# Fitting an antibody to a charged helical surface

How can a binder cover oily side chains while also satisfying the charges around them? That is the problem posed by a DUF465 domain-containing protein from Dyella, whose helices mix leucines and aromatic rings with arginines and acids.

Target sequence: MHVIAELEQRLRDSRRLMALEEEHLRRVRDAGLDSTDAEWLLELRRRYIERLESRHDHIVARRMTAHANANVPLSTVSNEEVPQPQGISSHTV

Starting antibody Fv: VH: QITLKESGPTLVKPTQTLTLTCTVSGFSLTNSVIHWIRQPPGKALEWLGVILYDDIKDYNAAFMSRLTITKDNSKNQVVLTMNNMDPVDTATYYCARLDRVSYALGYWGQGTLVTVSS VL: DIQMTQSPSSLSASVGDRVTITCKASQDINKYLAWYQQKPGKAPKLLIYDASKRFTGVPDRFSGSGYGTDFTFTISSLQPEDIATYFCQQDYQITWTFGQGTKLEIK

Predicted structure:
Amino acid sequence: MHVIAELEQRLRDSRRLMALEEEHLRRVRDAGLDSTDAEWLLELRRRYIERLESRHDHIVARRMTAHANANVPLSTVSNEEVPQPQGISSHTV
Amino acid sequence: QITLKESGPTLVKPTQTLTLTCTVSGFSLTNSVIHWIRQPPGKALEWLGVILYDDIKDYNAAFMSRLTITKDNSKNQVVLTMNNMDPVDTATYYCARLDRVSYALGYWGQGTLVTVSS
Amino acid sequence: DIQMTQSPSSLSASVGDRVTITCKASQDINKYLAWYQQKPGKAPKLLIYDASKRFTGVPDRFSGSGYGTDFTFTISSLQPEDIATYFCQQDYQITWTFGQGTKLEIK
Repeated sequence: MHVIAELEQRLRDSRRLMALEEEHLRRVRDAGLDSTDAEWLLELRRRYIERLESRHDHIVARRMTAHANANVPLSTVSNEEVPQPQGISSHTV
Repeated sequence: QITLKESGPTLVKPTQTLTLTCTVSGFSLTNSVIHWIRQPPGKALEWLGVILYDDIKDYNAAFMSRLTITKDNSKNQVVLTMNNMDPVDTATYYCARLDRVSYALGYWGQGTLVTVSS
Repeated sequence: DIQMTQSPSSLSASVGDRVTITCKASQDINKYLAWYQQKPGKAPKLLIYDASKRFTGVPDRFSGSGYGTDFTFTISSLQPEDIATYFCQQDYQITWTFGQGTKLEIK
């Protein structure tokens, strides 16, 4: 499994979930209900997405630097451990 | 008072499936995040996985092929299932709750030692 | 996986001493580091989160600092009840990983 592709899938899924969680928070507020739990859960999701984005940007930057320094086209790195299949990050979820 | 308690078998034979139950009280699973961690005797803690309030799960890649975490909000239970146990899986198993201020593991169960041997 | 390496593996100190433990991450983890205390036969207790913030109820003598890859945990004046093993842990990315621990003894 390619590490960048895995991170991008996690980002897409988490952003979709965040949009649902934002809508839920709006409904709770519109109903005049206590929104504390919905706010906390949304912030938890935001922290998770931030860490995924940071890791994604870091790996992309390292791959571009390695490509420029080694003069190696990115398309030729088949098991680039830029490169480690890292587990999907659930930072302080 | 927030409490978590692990329960299940203390002795498992190689190749068997381990099922551990984390029973919680003093908070709701519908807005909580529960982690599973283990500690082999005399060794470092190993993170196993997490289940979020919305049933999203993540696992340590080293265990993901044989590890399942589920929960039942109405029973206040989170369940760890680990297939194909091996003697190297002998450890104390903990469940822990993410703290709402620190976003770190602020509340832990007492742990249960699971020994895997023939 | 991000490896967390603690130093020293063990140390002995006297009551009242200042104790310092270090933790090094194999890659940049920002501020996303926690410190735990664990006594024999007990679950870990959270002491420090986000590198430098004390968890609720943790005495002022416990502190942490660092950013990036190099982190420090300090007990400003060692007490008898501080005999334990101390672990750092990164929560920057899955898989979460812990240091191997530092065993602290009172001499």

H: and L: mark the binder's heavy and light chains, and unprefixed residues belong to the target. Numbering runs sequentially along each chain rather than following an antibody scheme. All structures, gains, losses and neutral effects here are computed estimates, not measurements. Each candidate is built from, and compared with, the best design so far: the incumbent.

## 1. Glycine in CDR-H3

Does H:L98G improve complementarity with the target? No, predicted binding worsens. H:Leu98 rests against Thr92, whereas the glycine variant cannot be placed reliably. Removing the side chain may cost packing or loosen the loop.

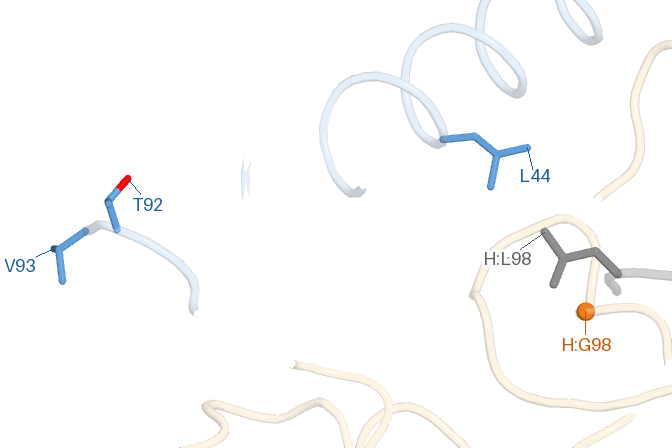
H:L98G, with the old side chain gray, the new residue orange, and target Leu44, Thr92 and Val93 blue. These views use one predicted model apiece and draw its polar contacts as dashes; a bond that most other predictions lack is treated as absent in the text.

## 2. Valine in CDR-L3

Will L:I94V let the binder engage more strongly? No, about as strongly in the prediction. Both side chains only graze Arg55, so one carbon fewer seems to matter little.

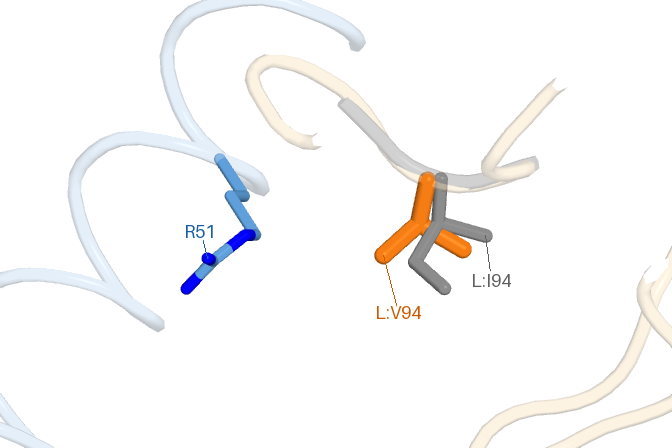
L:I94V with target Arg51.

## 3. Threonine in CDR-H1

Any binding benefit from H:N31T? Neither benefit nor harm is predicted. Threonine keeps asparagine's packing against Asp37 but loses the hydrogen bond, suggesting that this bond is dispensable.

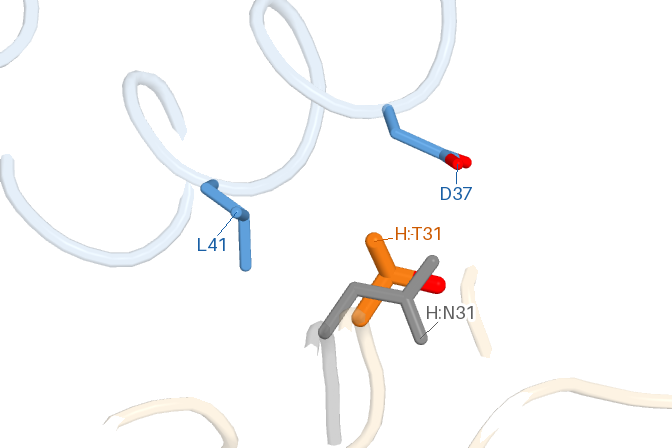
H:N31T with target Asp37 and Leu41.

## 4. Alanine in CDR-L3

Would you expect L:Y92A to make the binder stick better? Predicted binding stays roughly where it was. Tyrosine's hydrogen bond to Ser54 disappears, and alanine merely brushes Arg51. A shifted pose brings L:Gln27 against His58, perhaps compensating.

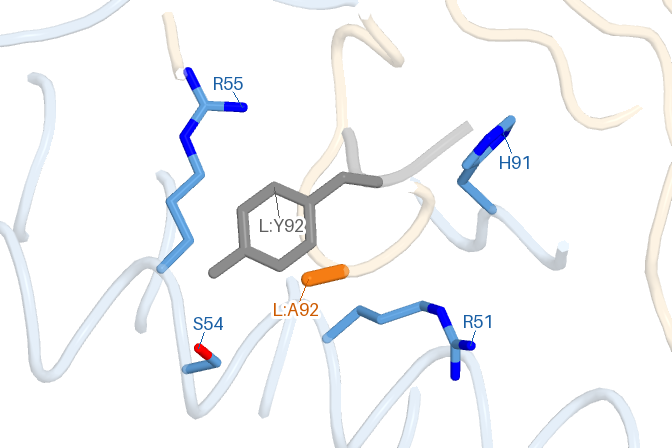
L:Y92A with target Arg51, Ser54 and Arg55.

## 5. Across CDR-H1, CDR-L2 and CDR-L3

Does H:V33Y + L:D50N + L:D91S improve the fit? No, predicted binding is far worse. Two acids go: L:Asp50, which pairs with Arg47, and L:Asp91, which makes a backbone hydrogen bond with Arg51. A large ring also replaces H:Val33 near Trp40 and Leu44. Without a dependable pose, lost charge and crowding both remain possible causes.

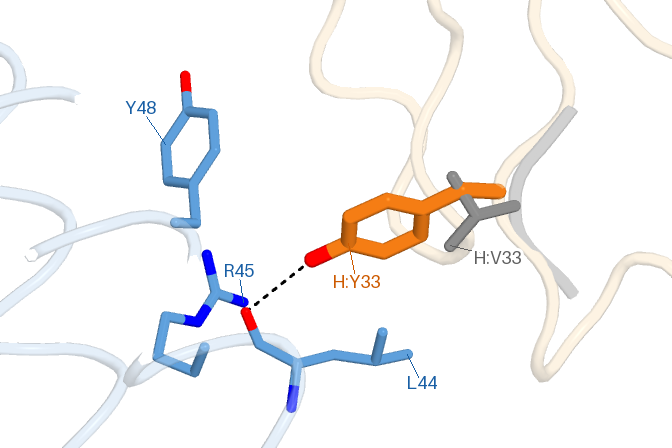
H:V33Y with target Leu44, Arg45 and Tyr48.

## 6. Across CDR-H2, CDR-H3 and CDR-L3

Will H:D54S + H:Y103W + L:I94T strengthen engagement? No, it is predicted to weaken greatly. Serine cannot keep H:Asp54's salt bridge to Arg45, and tryptophan may be too bulky where H:Tyr103 nestles against Trp40, Leu44 and Arg47. The new arrangement is uncertain, and no single substitution can be blamed.

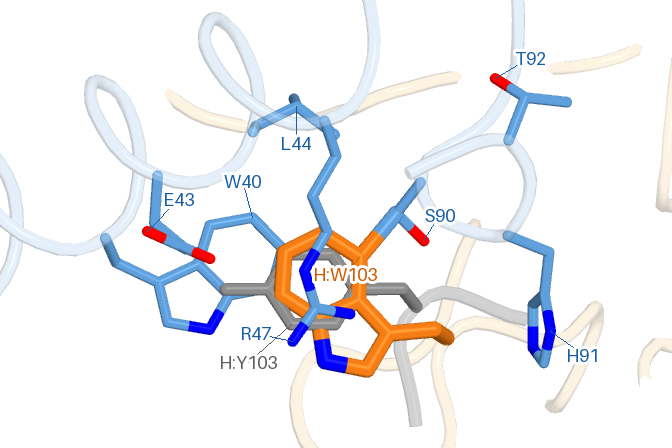
H:Y103W with target Trp40, Leu44 and Arg47.

## 7. Glutamate in CDR-L3

Any benefit from L:T95E? None, it is a predicted liability. L:Thr95 has no lasting target contact and the variant has no reliable pose, so contacts leave this unexplained.

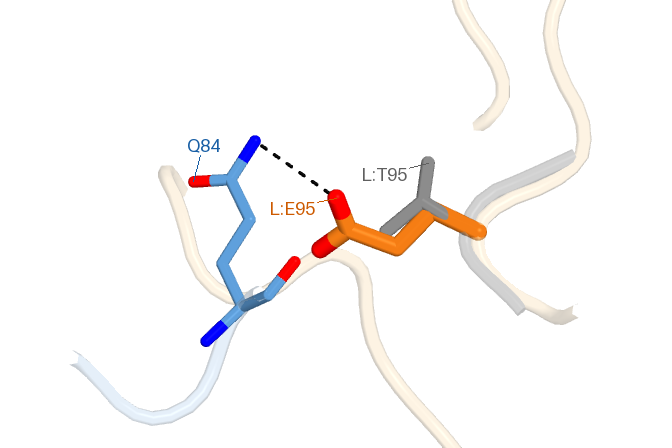
L:T95E with target Gln84.

## 8. Glutamine in CDR-L3

In your view, does L:Y92Q make the binder stick better? No, computed binding barely moves. Glutamine's amide takes over the hydrogen bond to Ser54, and L:Asp91 gains a salt bridge to Arg51. Again the ring appears unnecessary.

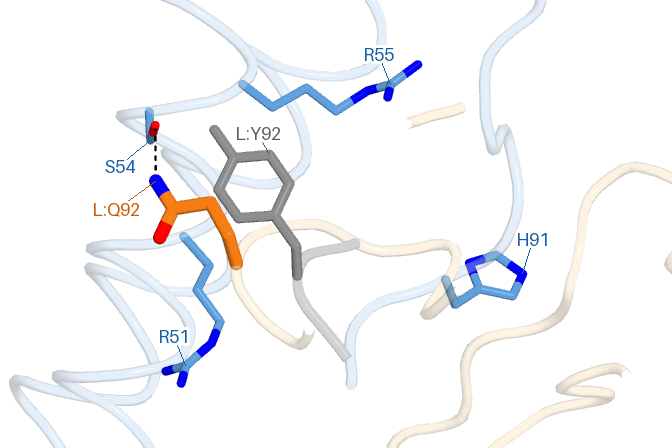
L:Y92Q with target Arg51, Ser54 and Arg55.

## 9. Across CDR-H1, CDR-H3 and CDR-L3

Does H:N31G + H:L98D + L:I94Y improve complementarity? No, predicted binding falls sharply, with no trustworthy pose. Glycine removes the side chain touching Asp37, tyrosine adds bulk near Arg55, and aspartate puts charge where leucine meets Thr92. As in candidate 1, losing H:Leu98 may contribute.

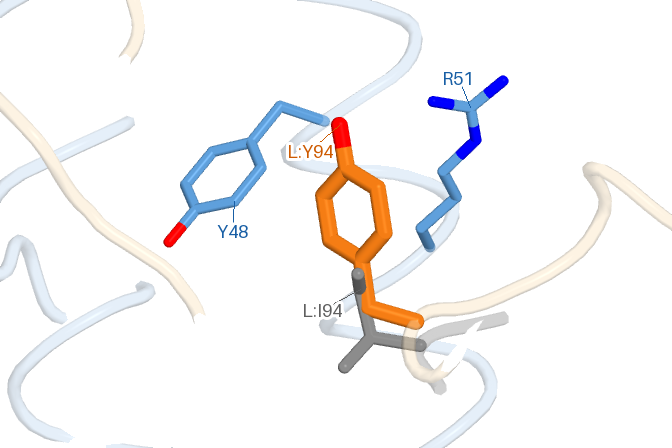
L:I94Y with target Tyr48 and Arg51.

## 10. CDR-H1 and CDR-L3 together

Will H:N31T + L:Y92A + L:T95E let the binder engage more strongly? Yes, far more strongly in the prediction, and this candidate replaces the starting design as incumbent.

The substituted residues explain little: hydrogen bonds to Asp37 and Ser54 vanish, and L:Glu95 has no steady partner. However, the pose shifts. H:Leu52 leaves Val93 and joins H:Asp58 against Tyr48, while L:Gln27 meets His58. Since these substitutions are individually neutral or harmful, the gain plausibly comes from their jointly reseating the antibody.

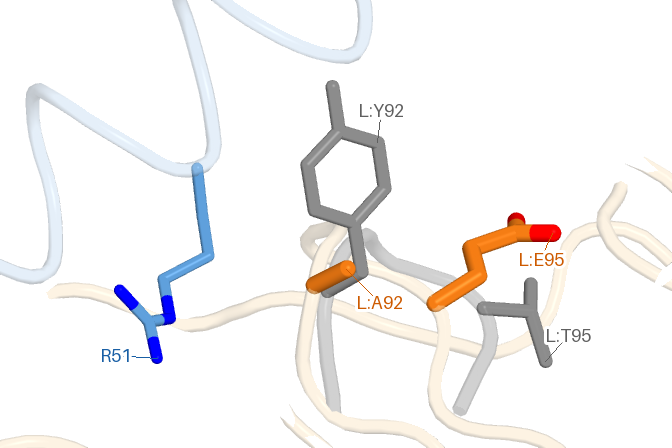
L:Y92A + L:T95E with target Arg51.

## 11. Valine, glycine and tyrosine

Any benefit from H:T31V + H:R100G + L:D91Y? None, the set is a large predicted liability, and its pose is unresolved. H:Thr31 only skims the target, but H:Arg100 in CDR-H3 pairs with Asp37 and lies against Trp40, while L:Asp91 pairs with Arg51. Losing those complementary charges is a likely cause.

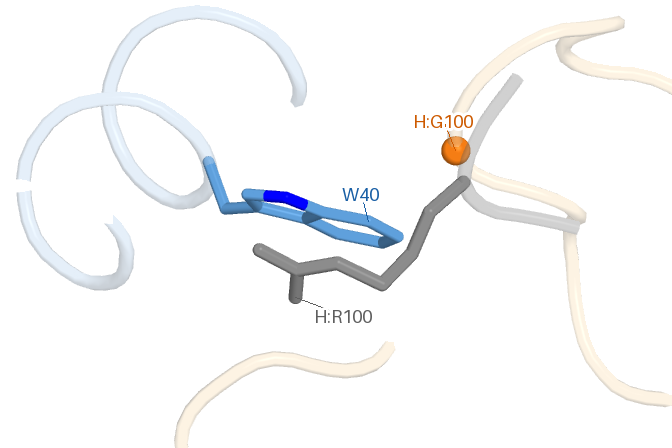
H:R100G with target Trp40.

## 12. Alanine, aspartate and tyrosine

Do you think H:I56A + H:Y103D + L:I94Y makes the binder stick better? No, predicted binding is much worse. H:Ala56 in CDR-H2 still touches Tyr48, and L:Tyr94 keeps isoleucine's partners. H:Asp103 gains salt bridges to Arg47 and Arg51 but gives up the ring's packing against Trp40 and Leu44, while H:Asp58 loses Tyr48. Charged groups are costly to pull out of water, so new ion pairs may not repay lost hydrophobic contact.

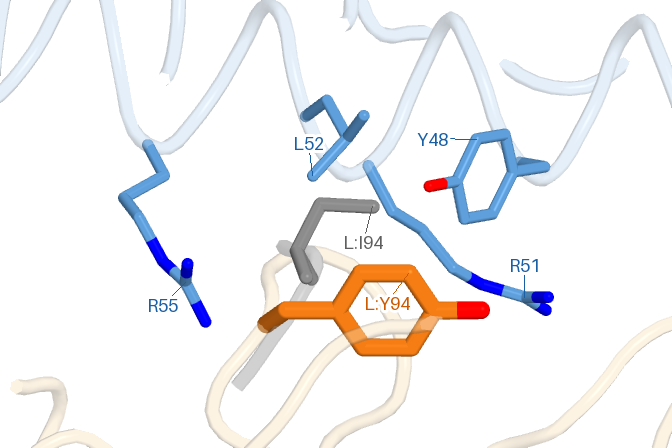
L:I94Y with target Tyr48, Arg51 and Leu52.

## 13. Across CDR-H1, CDR-H2 and CDR-L1

Does H:T31N + H:I56W + L:Y32N improve the fit? No, predicted binding is essentially unchanged. H:Asn31 regains its bond to Asp37, and H:Trp56 reaches beyond Tyr48 to Arg10, Asp13, Ser14 and Leu17. L:Asn32 trades tyrosine's contacts with Glu50 and Arg51 for a hydrogen bond to Arg51. Gains and losses may cancel.

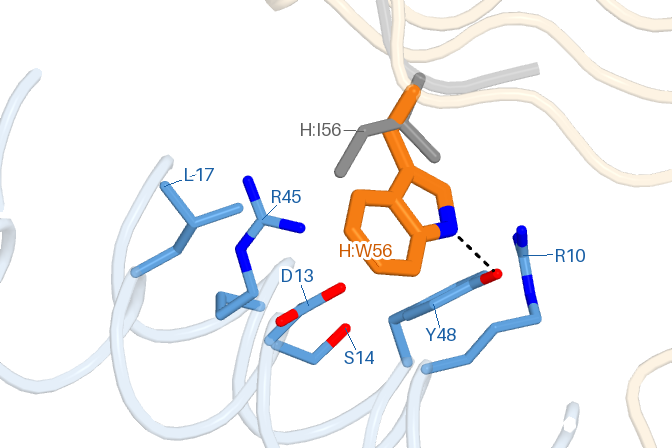
H:I56W with target Arg10, Leu17 and Tyr48.

## 14. Histidine in CDR-L1

Will L:Y32H let the binder engage more strongly? Yes, stronger binding is predicted, making this the incumbent. Tyrosine hydrogen-bonds to Glu50 and leans on Glu50 and Arg51, yet histidine makes no persistent contact. The smaller ring may let other residues settle: as the pose shifts, H:Tyr103 reaches Glu43 and L:Trp96 meets Arg51.

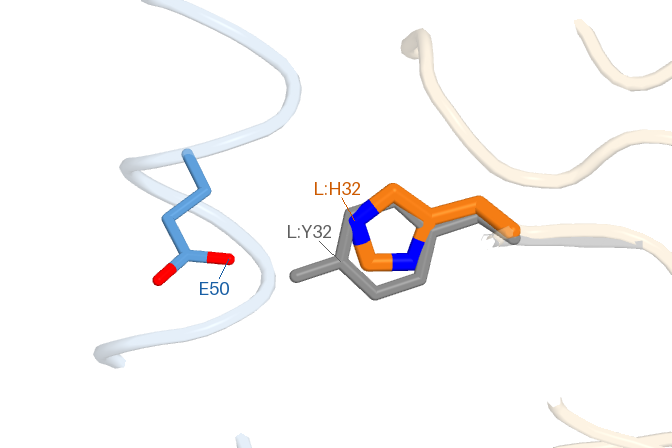
L:Y32H with target Glu50.

## 15. CDR-H2 and CDR-H3 together

Any benefit from H:L52H + H:D58R + H:Y103W? None, predicted binding suffers badly and no convincing pose emerges. H:Leu52 has no steady contact to lose, but H:Asp58 pairs with Arg10 and hydrogen-bonds to Tyr48. Arginine there could repel Arg10, and H:Trp103 may again crowd its site.

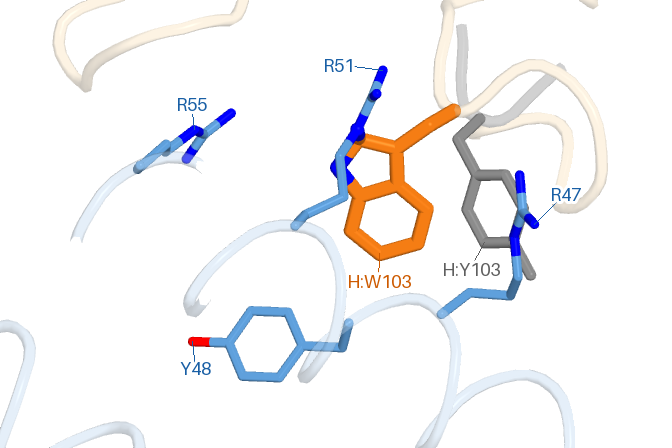
H:Y103W with target Arg47, Tyr48 and Arg51.

## 16. CDR-H2 and CDR-L3 together

Would you expect H:L52W + L:Q93G + L:I94V to make the binder stick better? Predicted binding gets worse. Tryptophan adds packing against Leu44, Arg45 and Tyr48, but glycine forfeits L:Gln93's hydrogen bonds to Ser54 and contact with Arg55. Valine no longer reaches Leu52, and L:Asp91 loses its salt bridge. These light-chain losses may outweigh the added packing.

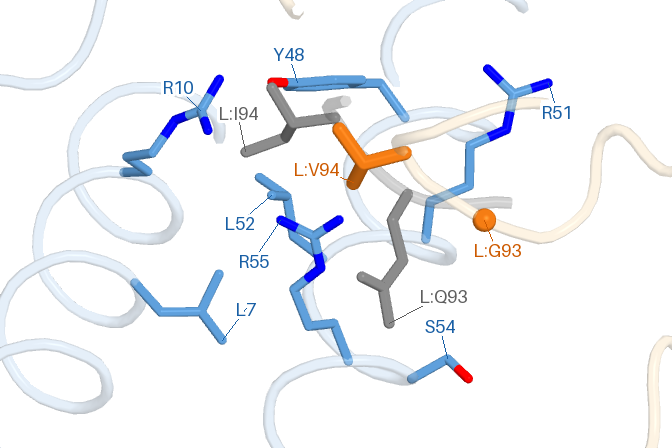
L:Q93G + L:I94V with target Arg51, Leu52, Ser54 and Arg55.

## 17. Leucine, threonine and glutamate

Does H:D58L + H:R100T + L:D91E improve complementarity? No, predicted binding drops steeply. Leucine and threonine cannot sustain the salt bridges to Arg10 and Asp37, while glutamate keeps the charge facing Arg51 but lengthens its reach. Lost pairing is a plausible cause, though the variant's placement is uncertain.

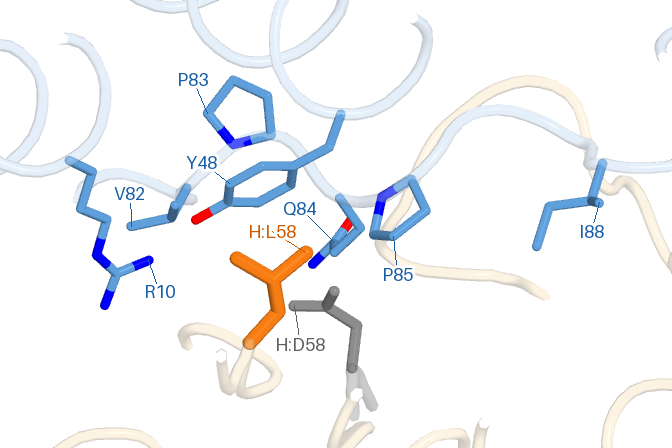
H:D58L with target Arg10, Tyr48 and Pro85.

## 18. Phenylalanine in CDR-H3

Will H:Y103F strengthen engagement? No, it is predicted to stay about the same, so the incumbent stands. Phenylalanine preserves the packing against Trp40, Glu43, Leu44 and Arg47, suggesting that the ring matters more than the hydroxyl. Elsewhere, L:Glu95 gains a salt bridge to Arg55 as L:Asp91 loses its own to Arg51.

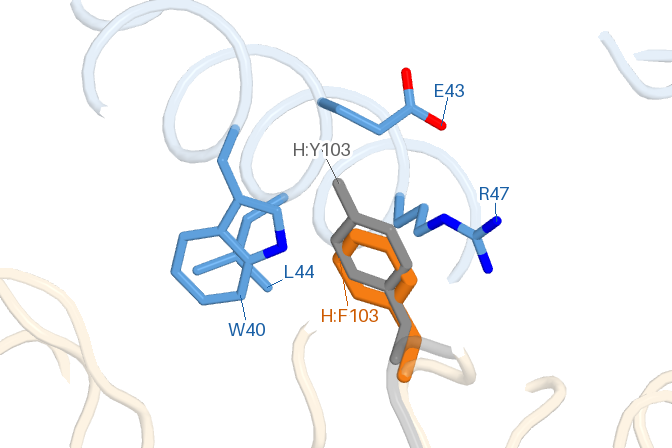
H:Y103F with target Trp40, Glu43, Leu44 and Arg47.

## What this target wants

The best design overall is candidate 14, carrying H:N31T + L:Y32H + L:Y92A + L:T95E. Its interface is confidently modelled, and its predicted binding is far better than the starting design's.

Final sequence: VH: QITLKESGPTLVKPTQTLTLTCTVSGFSLTTSVIHWIRQPPGKALEWLGVILYDDIKDYNAAFMSRLTITKDNSKNQVVLTMNNMDPVDTATYYCARLDRVSYALGYWGQGTLVTVSS VL: DIQMTQSPSSLSASVGDRVTITCKASQDINKHLAWYQQKPGKAPKLLIYDASKRFTGVPDRFSGSGYGTDFTFTISSLQPEDIATYFCQQDAQIEWTFGQGTKLEIK

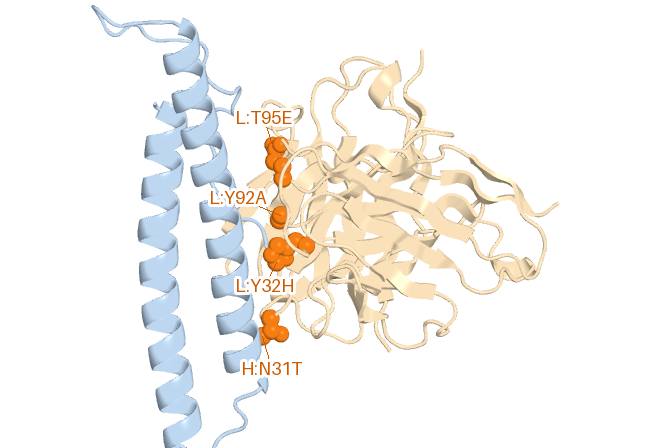
The final complex, with the target pale blue, the binder pale orange and side chains that differ from the start as orange spheres.

The predictions favor tyrosine or phenylalanine at H:103, against Trp40 and Leu44, and leucine at H:98. They also favor matched charges: H:Arg100 for Asp37, and aspartates at H:54, H:58 and L:91 for Arg45, Arg10 and Arg51, respectively. H:Tyr53 and L:Gln93 supply hydrogen bonds, and L:Ile94 adds hydrophobic packing. Support for the charges comes from combined substitutions, so their individual worth is uncertain.

The predictions also prefer histidine to tyrosine at L:32, and favor H:Thr31, L:Ala92 and L:Glu95 as a set. They discourage combinations that remove or reverse the paired charges, or put tryptophan or aspartate at H:103. Extra contacts alone are a poor guide here, because how the whole antibody sits on the helices appears to matter more.